The site on this Streptomyces alpha-ribazole phosphatase poses a mixed chemical problem: aromatic and aliphatic side chains lie among charged ones, so a binder must cover greasy surface without stranding polar groups. The binder here is a nanobody. All structures and binding effects are computed estimates that only experiments could confirm.

Target sequence: MTVRLTLVCAPAPAQRPVRFGVDAPLDERALRQTRALAGALPVNATLYAAPSRRCGQTAAALGWEAVVEEAALRDIDMGNWRGRTLAAVAAEDEAGLGIWMKDPDAAPHGGESVAQLYRRVASWLGALPPDAGQVLAVVEQAVARAAVVRALDAPLPSFWRVDVPPLSSVQLSGRAGRWNLRMGTVLAGRLRGHDGEGSASGGGQYL

Starting nanobody: QVQLVESGGGLVQPGRSLRLSCAASGYTDTMPFAAWYRQAPGKQRELVASILSGYGADYADSVKGRFTISRDNGKNTVYLQMNSLKPEDTAVYYCNVNLEPYWGQGTQVTVSS

Backbone model:
């Protein structure tokens, strides 16, 4: 019995600069890009979404119905960094930002450490029924990173070595509690023939 | 031993562009954070641009819309694309990675008509 899990990374929020932990709605450009990708995803799947507005809008734009909102897939809790820009945190909590990047157990913001996020995501992966078949979930980048680290049984600092672009996917196959990573596809760049976007951007792979 | 080497500075006229590079060598840890700072004569070093893996880039108000930070983790290299340069951008530019206390020699940018 095999589980095929596809994690879809929600589009980046429209707000600039990006603020830690802010759940901003998607703009129309992001929704249009998301709708264009619906046909590239597996069919006959159990559908999950993280509880954020952004992930809910992503799932809706993909045309998903009967979506299970899953609290275990919620974005990493950024504590008292919520609403702050990167520049503000770097200036006002330089030591906290430094240790958060180095120590997976650190939670200088009072929210979740990388290790706490990892354990929550790993527990959810382990709880999927072995006969679940096709599973799709819309998540934020941090959850997708944690899932990759778990699937590879990698050291936790590898969290920072995994880039998951907006609207890209992470494909995992699970059997008997073991997970394999199938290299992700950038959904926005997965076009063929007449509409193709062939250029690579950022981390990850495009098809 | 960590070393940072900044390059790409020069003397340019207002309105022109430069691209700065920072090569980080001897670094054995991941580099999720990178930043560019600048220091004009007689002033303190100021943060100009920063980028954090998964959280995007952020900029000082004085350079928003004109500067773009980027990086190539495969080469341990950080970039600063500087467009529409102004005389007030004149400074020595330094990169930093992971907020570690390692600094290079910097690269001089001079914007003058």
């Amino acid at each position: 019995m095999t589980v095929r899990l596809t994690l879809v990374c929600a589009p980046a929020p429209a707000q600039r600069p990006v603020r830690f932990g802010v759940d901003a709605p998607l703009d129309e450009r992001a929704l249009r890009q998301t709708r264009a990708l619906a046909g590239a995803l597996p069919v006959n799947a159990t559908l999950y979404a993280a509880p954020s507005r952004r992930c809910g809008q992503t799932a809706a734009a993909l045309g998903w119905e009967a979506v299970v909102e899953e609290a275990a897939l919620r974005d990493i809790d950024m504590g008292n960094w919520r609403g702050r820009t990167l520049a503000a945190v770097a200036a006002e909590d330089e030591a906290g930002l430094g240790i958060w990047m180095k120590d997976p157990d650190a939670a200088p913001h009072g929210g979740e450490s990388v290790a706490q996020l990892y354990r929550r995501v790993a527990s959810w992966l382990g709880a999927l029924p072995p006969d679940a078949g096709q599973v799709l979930a819309v998540v934020e980048q941090a959850v997708a990173r944690a899932a990759v680290v778990r699937a590879l049984d990698a050291p936790l600092p590898s969290f920072w070595r995994v880039d998951v672009p907006p609207l890209s996917s992470v494909q995992l196959s699970g059997r008997a509690g073991r997970w394999n990573l199938r290299m992700g596809t950038v959904l926005a760049g997965r076009l063929r023939g007449h509409d193709g976007e062939g250029s690579a951007s950022g981390g990850g792979q495009y098809l | 031993q960590v070393q940072l080497v900044e390059s790409g500075g020069g003397l340019v006229q207002p309105g022109r562009s430069l691209r700065l590079s920072c090569a980080a060598s001897g670094y054995t840890d991941t580099m999720p954070f990178a930043a560019w700072y600048r220091q004009a004569p007689g002033k303190q070093r100021e943060l100009v641009a920063s980028i954090l893996s998964g959280y995007g880039a952020d900029y000082a108000d004085s350079v928003k819309g004109r500067f773009t930070i980027s990086r190539d983790n495969g080469k341990n290299t950080v970039y600063l694309q500087m467009n529409s340069l102004k005389p007030e951008d004149t400074a020595v530019y330094y990169c930093n990675v992971n907020l570690e206390p390692y600094w290079g020699q910097g690269t001089q940018v001079t914007v003058s008509s």

Numbering is sequential along each chain, not an antibody scheme. Mutations are always in the binder, and the residues they contact belong to the target. Each trial modifies the incumbent, the best design so far, which is initially the starting nanobody.

## Trial 1: CDR1 and CDR2

Binder Asp29 grazes target Arg161, Ser53 hydrogen-bonds to Arg145 and Asp163, and Gly54 brushes Gln141 and Arg145. Is Asp29Thr + Ser53Arg + Gly54Asn predicted to bind more tightly or more loosely?

Result: Much more loosely, with no reliable placement on the target. Larger side chains may crowd the Arg145 region, but the mutations cannot be judged separately.

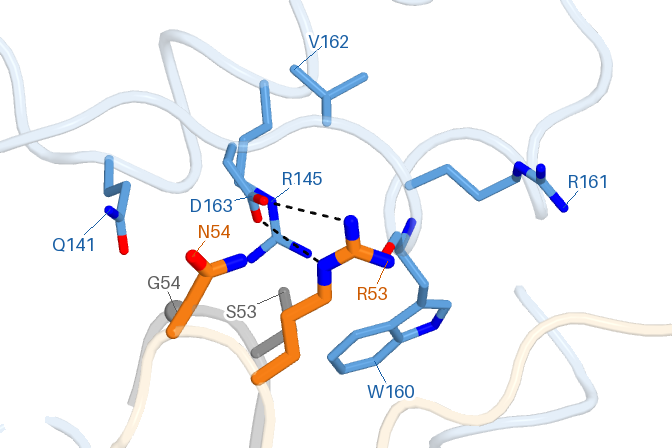
Ser53Arg + Gly54Asn near target Gln141, Arg145 and Asp163, with old side chains gray, new ones orange and target residues blue. Each close-up shows one of several predicted models, with close polar atoms joined by dashes; the description keeps to bonds found in a majority of the models.

## Trial 2: Position 58

In CDR2, Asp58 rests against target Pro17 and Ala87 and hydrogen-bonds to Thr85 and the backbone of Leu86 and Ala87. Would discarding Asp58Thr mean missing a better predicted binder?

Result: No, predicted binding declines sharply, and the model finds no convincing pose. A carboxylate suits backbone NH groups, and short, neutral threonine probably cannot reproduce that network.

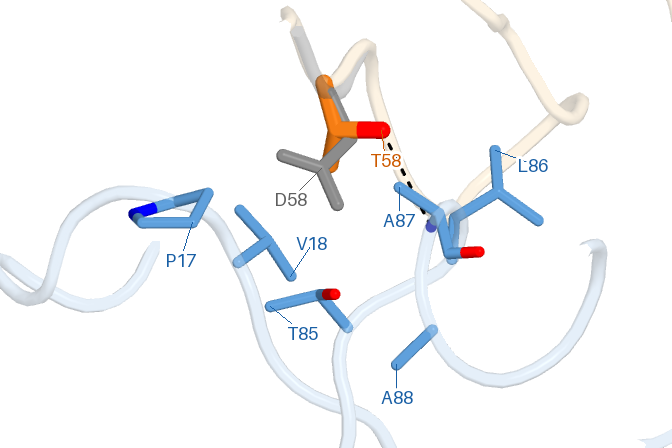
Asp58Thr beside target Thr85, Leu86 and Ala87.

## Trial 3: Position 53

Ser53 hydrogen-bonds to target Arg145 and Asp163. If we make Ser53Arg alone, do we lose predicted affinity?

Result: Yes, it falls. Arg53 forms a salt bridge with Asp163, packs against Trp160 and Arg161 and hydrogen-bonds to their backbone. However, it trades its hydrogen bonding with Arg145 for a nearby like charge, which plausibly outweighs those gains.

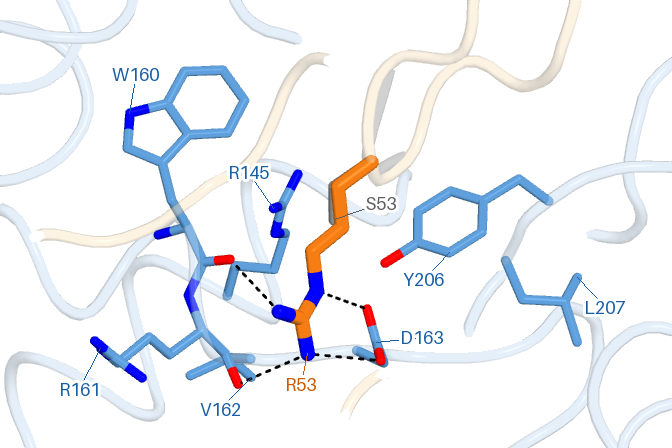
Ser53Arg among target Arg145, Trp160, Arg161 and Asp163.

## Trial 4: Positions 30, 33 and 52

Thr30 touches target Arg161. Phe33 covers Leu86, Ala90, Leu97 and Met101, while Leu52 meets Phe20, Leu86, Met101 and Trp160. True or false: Thr30Glu + Phe33Met + Leu52Ala weakens predicted binding.

Result: True, greatly, and no dependable complex emerges. Losing the aromatic ring and most of the leucine probably hollows out the hydrophobic contact.

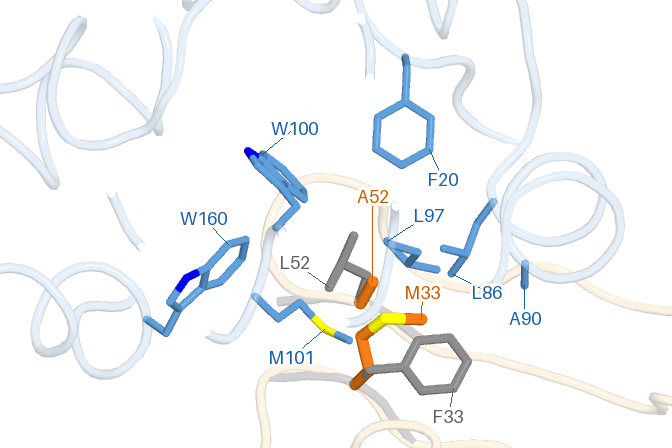
Phe33Met + Leu52Ala, overlaid on the earlier pose, near target Leu86, Leu97 and Met101.

## Trial 5: CDR2 and CDR3

Ser50 touches target Leu86, Asp58 bonds to the Thr85–Ala87 stretch, and Leu99 lies against Glu94 and Leu97. Does Ser50Gly + Asp58Glu + Leu99Val strengthen the modelled hold?

Result: No, it becomes far weaker, and the pose is uncertain. Glutamate keeps the charge but may overshoot aspartate's partners; the two smaller residues could also cost packing.

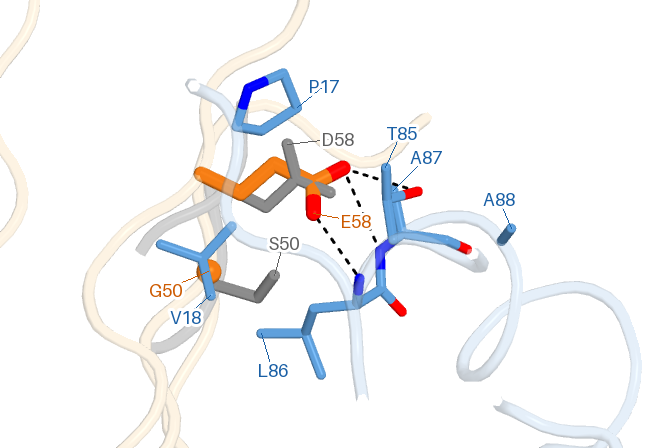
Ser50Gly + Asp58Glu near target Thr85, Leu86 and Ala87.

## Trial 6: Position 52

Leu52 sits among target Phe20, Leu86, Met101 and Trp160. Does Leu52Val improve predicted binding?

Result: No, it declines steeply, leaving no trustworthy pose. Valine is also hydrophobic, but it is shorter and branches nearer the backbone, so it probably cannot span this patch.

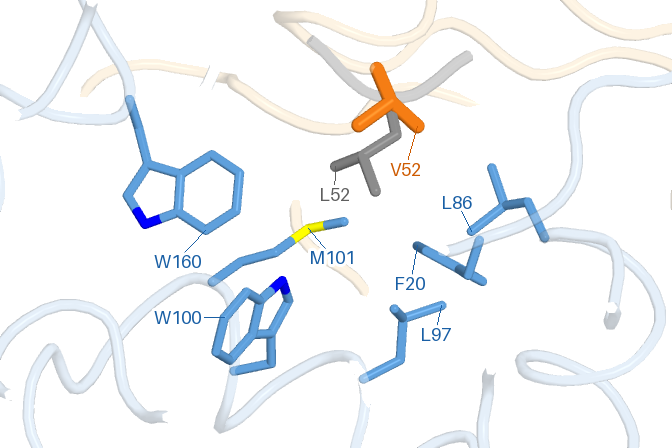
Leu52Val facing target Phe20, Leu86, Met101 and Trp160.

## Trial 7: Positions 50, 58 and 99

Ser50 contacts target Leu86, Asp58 holds Thr85–Ala87, and Leu99 meets Glu94 and Leu97. Is Ser50Asp + Asp58Glu + Leu99Tyr a tighter or looser predicted binder?

Result: Far looser, with its position unresolved. Asp58Glu, shared with trial 5, is again a suspect, though a charge beside Leu86 or a bulky tyrosine could also hurt.

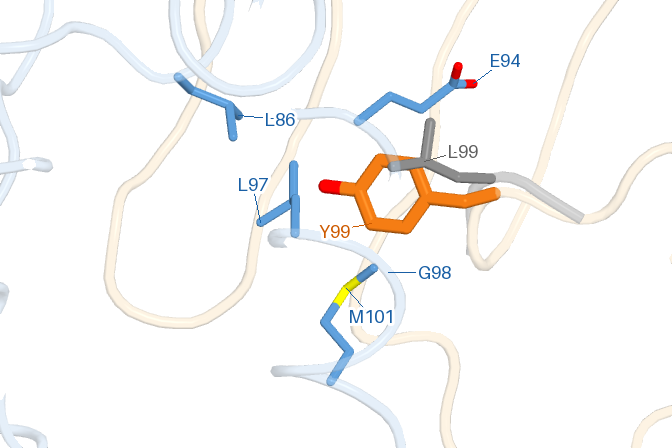
Leu99Tyr, overlaid on the earlier pose, near target Glu94, Leu97 and Met101.

## Trial 8: CDR1 and CDR3

Thr30 touches target Arg161, Pro32 lies on Met101 and Trp160, and Leu99 contacts Glu94 and Leu97. Would dropping Thr30Val + Pro32Lys + Leu99Lys mean missing a better predicted binder?

Result: Yes, it is predicted to bind better and becomes the incumbent. Val30 and Lys32 keep their predecessors' partners, while Lys99 adds packing on Met101 and a salt bridge to Glu94. Ser53 gains contact with Trp160 but loses its bond to Asp163. Lysine's hydrocarbon stem and charged tip may suit this mixed surface, although no mutation is isolated.

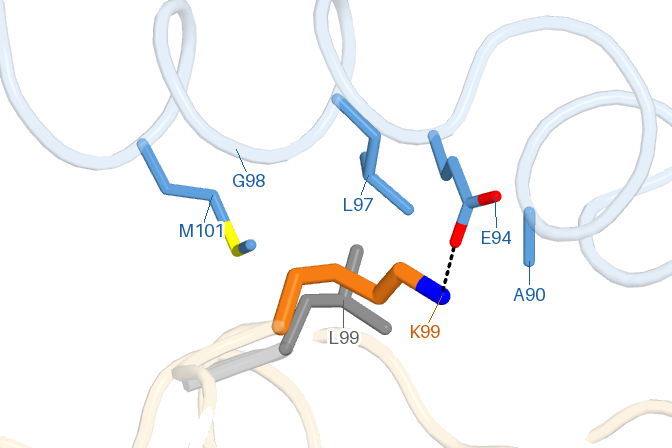
Leu99Lys beside target Glu94, Leu97 and Met101.

## Trial 9: Positions 52, 54 and 56

Leu52 packs against target Phe20, Leu86 and Trp160. The Gly54 backbone hydrogen-bonds to Gln141, and Gly56 skims Leu86, Gln205 and Tyr206. Does Leu52Phe + Gly54Leu + Gly56Asn cost predicted affinity?

Result: Yes, heavily, and the binder cannot be placed with confidence. All three residues grow, which may overfill the site or disturb a loop shape that relies on glycine.

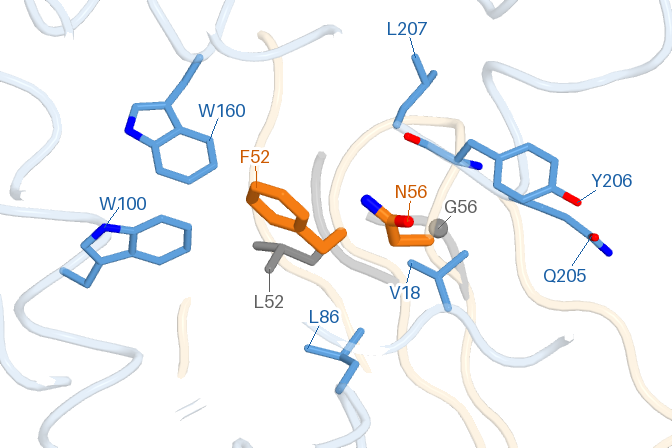
Leu52Phe + Gly56Asn, overlaid on the earlier pose, near target Leu86, Trp160 and Tyr206.

## Trial 10: Position 57

Ala57 in CDR2 only grazes target Pro17. True or false: Ala57Lys makes a weaker predicted binder.

Result: True, predicted binding weakens. Lys57 reaches Gln205 near the target's C-terminus but forms no salt bridge. The contacts do not explain the loss.

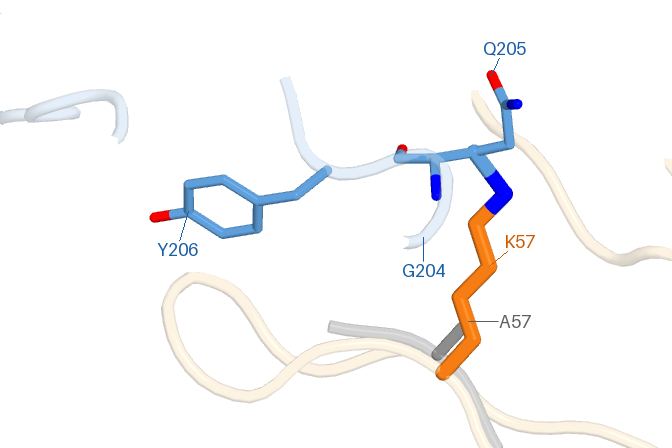
Ala57Lys near target Gly204, Gln205 and Tyr206.

## Trial 11: Position 55

Tyr55 in CDR2 packs against target Phe20 and Trp100 and shares a backbone hydrogen bond with Tyr206. Does Tyr55Trp strengthen predicted binding?

Result: Yes, and it becomes the incumbent. Trp55 keeps Phe20 and Trp100 and also reaches Ala142, Phe159 and Trp160. The larger ring probably fills this aromatic pocket better, outweighing loss of the Tyr206 bond and of binder Glu100's salt bridge to target Lys102.

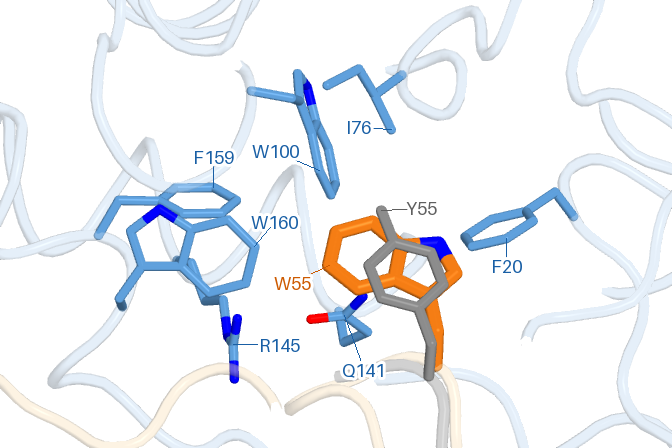
Tyr55Trp among target Phe20, Trp100, Phe159 and Trp160.

## Trial 12: Positions 50, 99 and 100

Ser50 touches target Leu86. Lys99 packs on Glu94, Leu97 and Met101, pairs with Glu94's charge and bonds to Ala90's backbone. Glu100 has no steady partner. Does Ser50Pro + Lys99Leu + Glu100Asp improve predicted binding?

Result: Yes, and all three mutations carry forward. Pro50 covers Leu86 and Ala87, Leu99 keeps lysine's packing without its polar bonds, and Asp100 forms a salt bridge with Lys102. Asp58 gains a bond to Leu86's backbone, while Phe33 loses touch with Leu86. Proline's fit and the restored charge pair may both help; the Glu94 salt bridge appears dispensable.

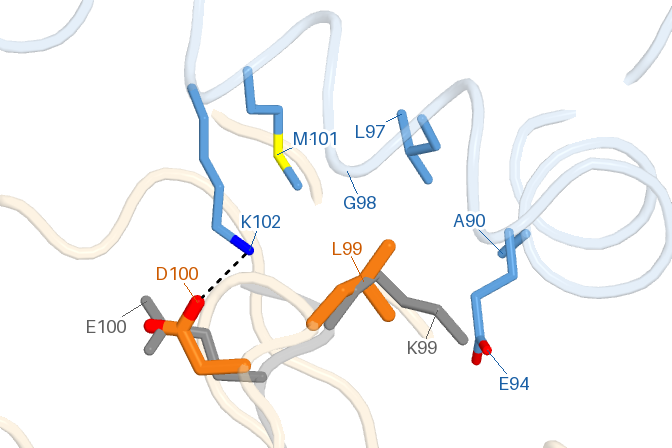
Lys99Leu + Glu100Asp near target Glu94, Leu97, Met101 and Lys102.

## Trial 13: Positions 51 to 53

Ile51 grazes target Leu86, Leu52 contacts Phe20, Leu86, Met101 and Trp160, and Ser53 bonds to Arg145. Is Ile51Asp + Leu52Tyr + Ser53Arg predicted to be tighter or looser?

Result: Much looser. Asp51 still only grazes Leu86, Tyr52 loses Phe20 and Trp160, and Arg53 exchanges Arg145 for a salt bridge with Asp163. Gly54 releases Gln141, and Trp55 leaves target Trp100 and meets Val18, suggesting that the loop has shifted.

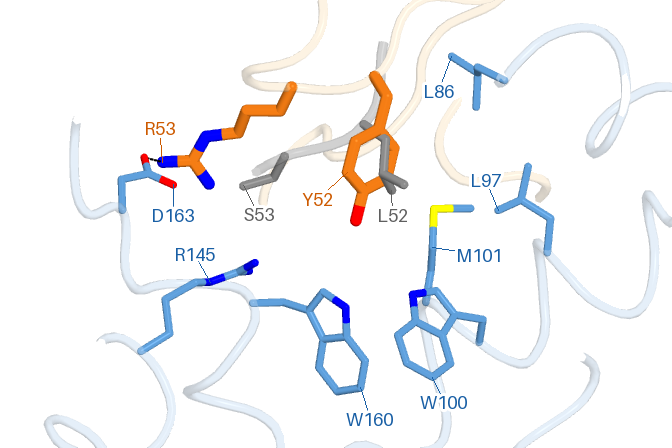
Leu52Tyr + Ser53Arg near target Leu86, Met101, Arg145 and Asp163.

## Trial 14: Positions 33, 50 and 58

Phe33 covers target Ala90, Leu97 and Met101, Pro50 rests on Leu86 and Ala87, and Asp58 bonds to Thr85–Ala87. Would setting aside Phe33Asp + Pro50Leu + Asp58Leu forfeit a better predicted binder?

Result: No, predicted binding drops drastically, and no credible pose remains. The likely trouble is reversed polarity: a charge replaces hydrophobic packing, and a hydrocarbon replaces a hydrogen-bond acceptor.

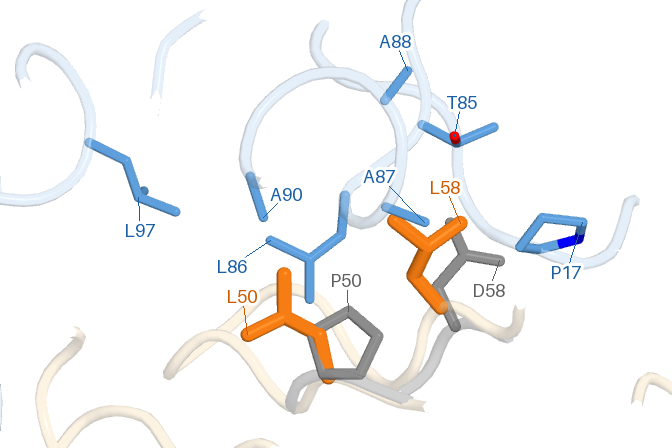
Pro50Leu + Asp58Leu, overlaid on the earlier pose, near target Thr85, Leu86 and Ala87.

## Trial 15: Position 59

Tyr59, at the end of CDR2, has only glancing contact with target Ala87. If we make Tyr59Asn, do we lose predicted affinity?

Result: No, it stays about the same, and the incumbent keeps Tyr59. Asn59 is equally marginal, so this side chain probably contributes little to the interface.

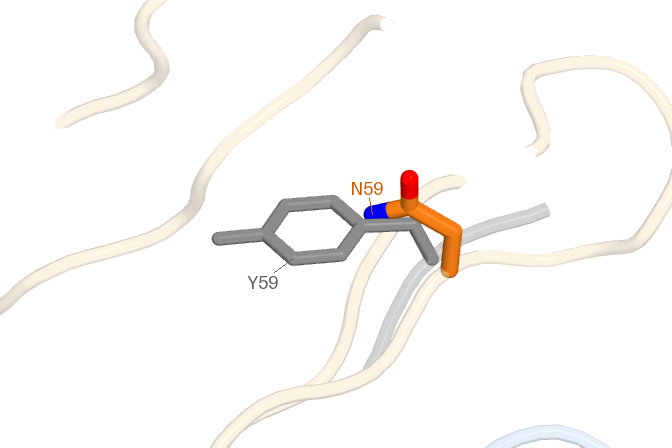
Tyr59Asn, with no target residue close enough to draw.

## Trial 16: Positions 50, 51 and 56

Pro50 contacts target Leu86 and Ala87, while Ile51 and Gly56 merely brush Leu86. True or false: Pro50Leu + Ile51Leu + Gly56Arg weakens predicted binding.

Result: True, by a wide margin. Both leucines keep the old contacts, but Arg56 packs against Arg16, Val18 and Leu207, bringing its charge close to Arg16's. Trp55 loses Ala142 and Phe159, and Phe33 loses Ala90. Repulsion and a displaced loop are plausible causes.

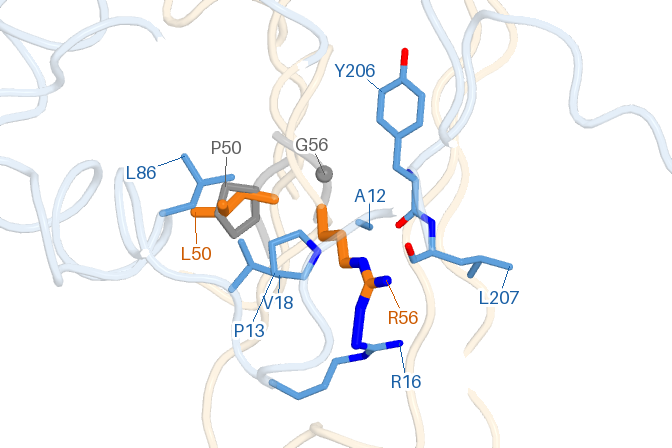
Pro50Leu + Gly56Arg near target Arg16, Val18, Leu86 and Leu207.

## Trial 17: Positions 50, 52 and 55

Pro50 touches target Leu86 and Ala87; Leu52 spans Phe20, Leu86, Met101 and Trp160; Trp55 fills the aromatic pocket. Does Pro50Ile + Leu52Val + Trp55Met strengthen the modelled grip?

Result: No, it is much weaker. Ile50 keeps only Leu86, Val52 only Leu86 and Met101, and Met55 only Phe20. Ser53 also releases Arg145. A new hydrogen bond from framework Tyr37 to target Glu94 apparently cannot repay the lost packing.

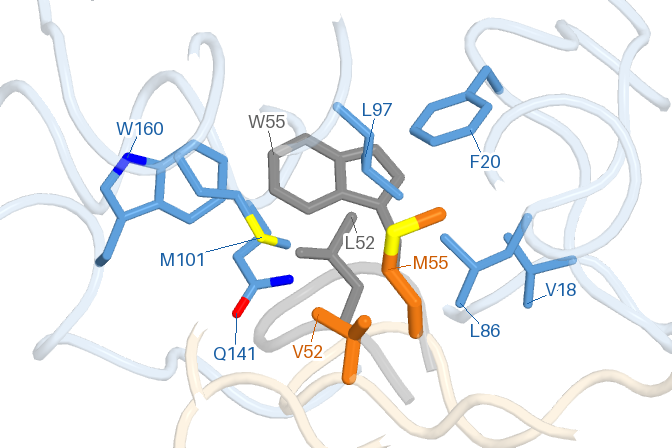
Leu52Val + Trp55Met near target Phe20, Leu86, Met101 and Trp160.

## Trial 18: Positions 30, 33 and 55

Val30 touches target Trp160 and Arg161, Phe33 covers Ala90, Leu97 and Met101, and Trp55 occupies the aromatic pocket. Does Val30Ile + Phe33Asn + Trp55Tyr improve predicted binding?

Result: No, it declines greatly. Ile30 retains just Arg161, Asn33 just Met101, and Tyr55 just Phe20 and Trp100, while Ser53 loses its Arg145 bond. Reduced hydrophobic coverage is the likely reason, consistent with trial 11.

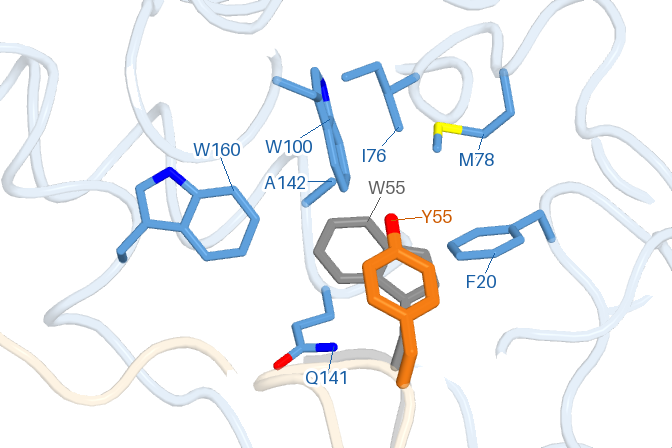
Trp55Tyr among target Phe20, Trp100, Ala142 and Trp160.

## What this target wants

The best design comes from trial 12 and carries Thr30Val + Pro32Lys + Ser50Pro + Tyr55Trp + Glu100Asp. Its interface is confidently modelled, and its predicted binding is far better than the starting nanobody's.

Final nanobody: QVQLVESGGGLVQPGRSLRLSCAASGYTDVMKFAAWYRQAPGKQRELVAPILSGWGADYADSVKGRFTISRDNGKNTVYLQMNSLKPEDTAVYYCNVNLDPYWGQGTQVTVSS

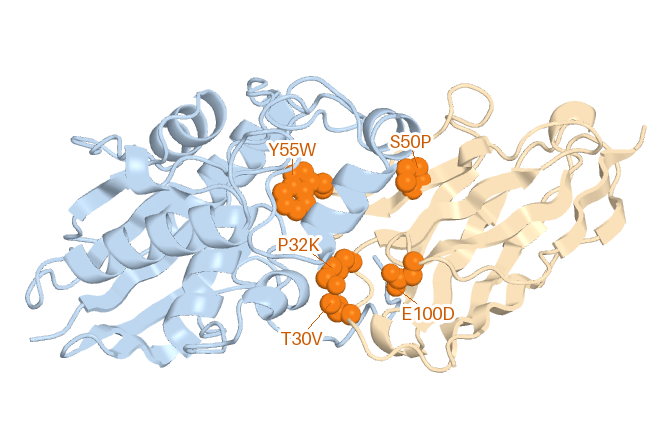
The final complex, with the target pale blue, the binder pale orange and side chains that differ from the start as orange spheres.

The predictions favor a closely fitted hydrophobic core. Single mutations support tryptophan at binder position 55, in the pocket of target Phe20, Trp100, Ala142, Phe159 and Trp160, and leucine at 52, reaching from Phe20 and Trp160 to Leu86 and Met101. Phe33 and Leu99 cover Leu97 and Met101, while Pro50 and framework Leu47 rest against Ala87. Val30 and Lys32 flank Trp160. Evidence for these surrounding residues comes only from contacts or combined mutations.

Around that core, the predictions favor short polar groups: Asp58 for the Thr85–Ala87 stretch, Ser53 for Arg145, the Gly54 backbone for Gln141 and, less certainly, Asp100 for Lys102. Position 59 tolerates asparagine.

They disfavor shortening Leu52, replacing Asp58 and placing lysine at 57 or arginine beside target Arg145. More tentatively, they disfavor aromatic rings at 52, polar residues at 33, side chains in place of Gly54 or Gly56, and positive charge near target Arg16.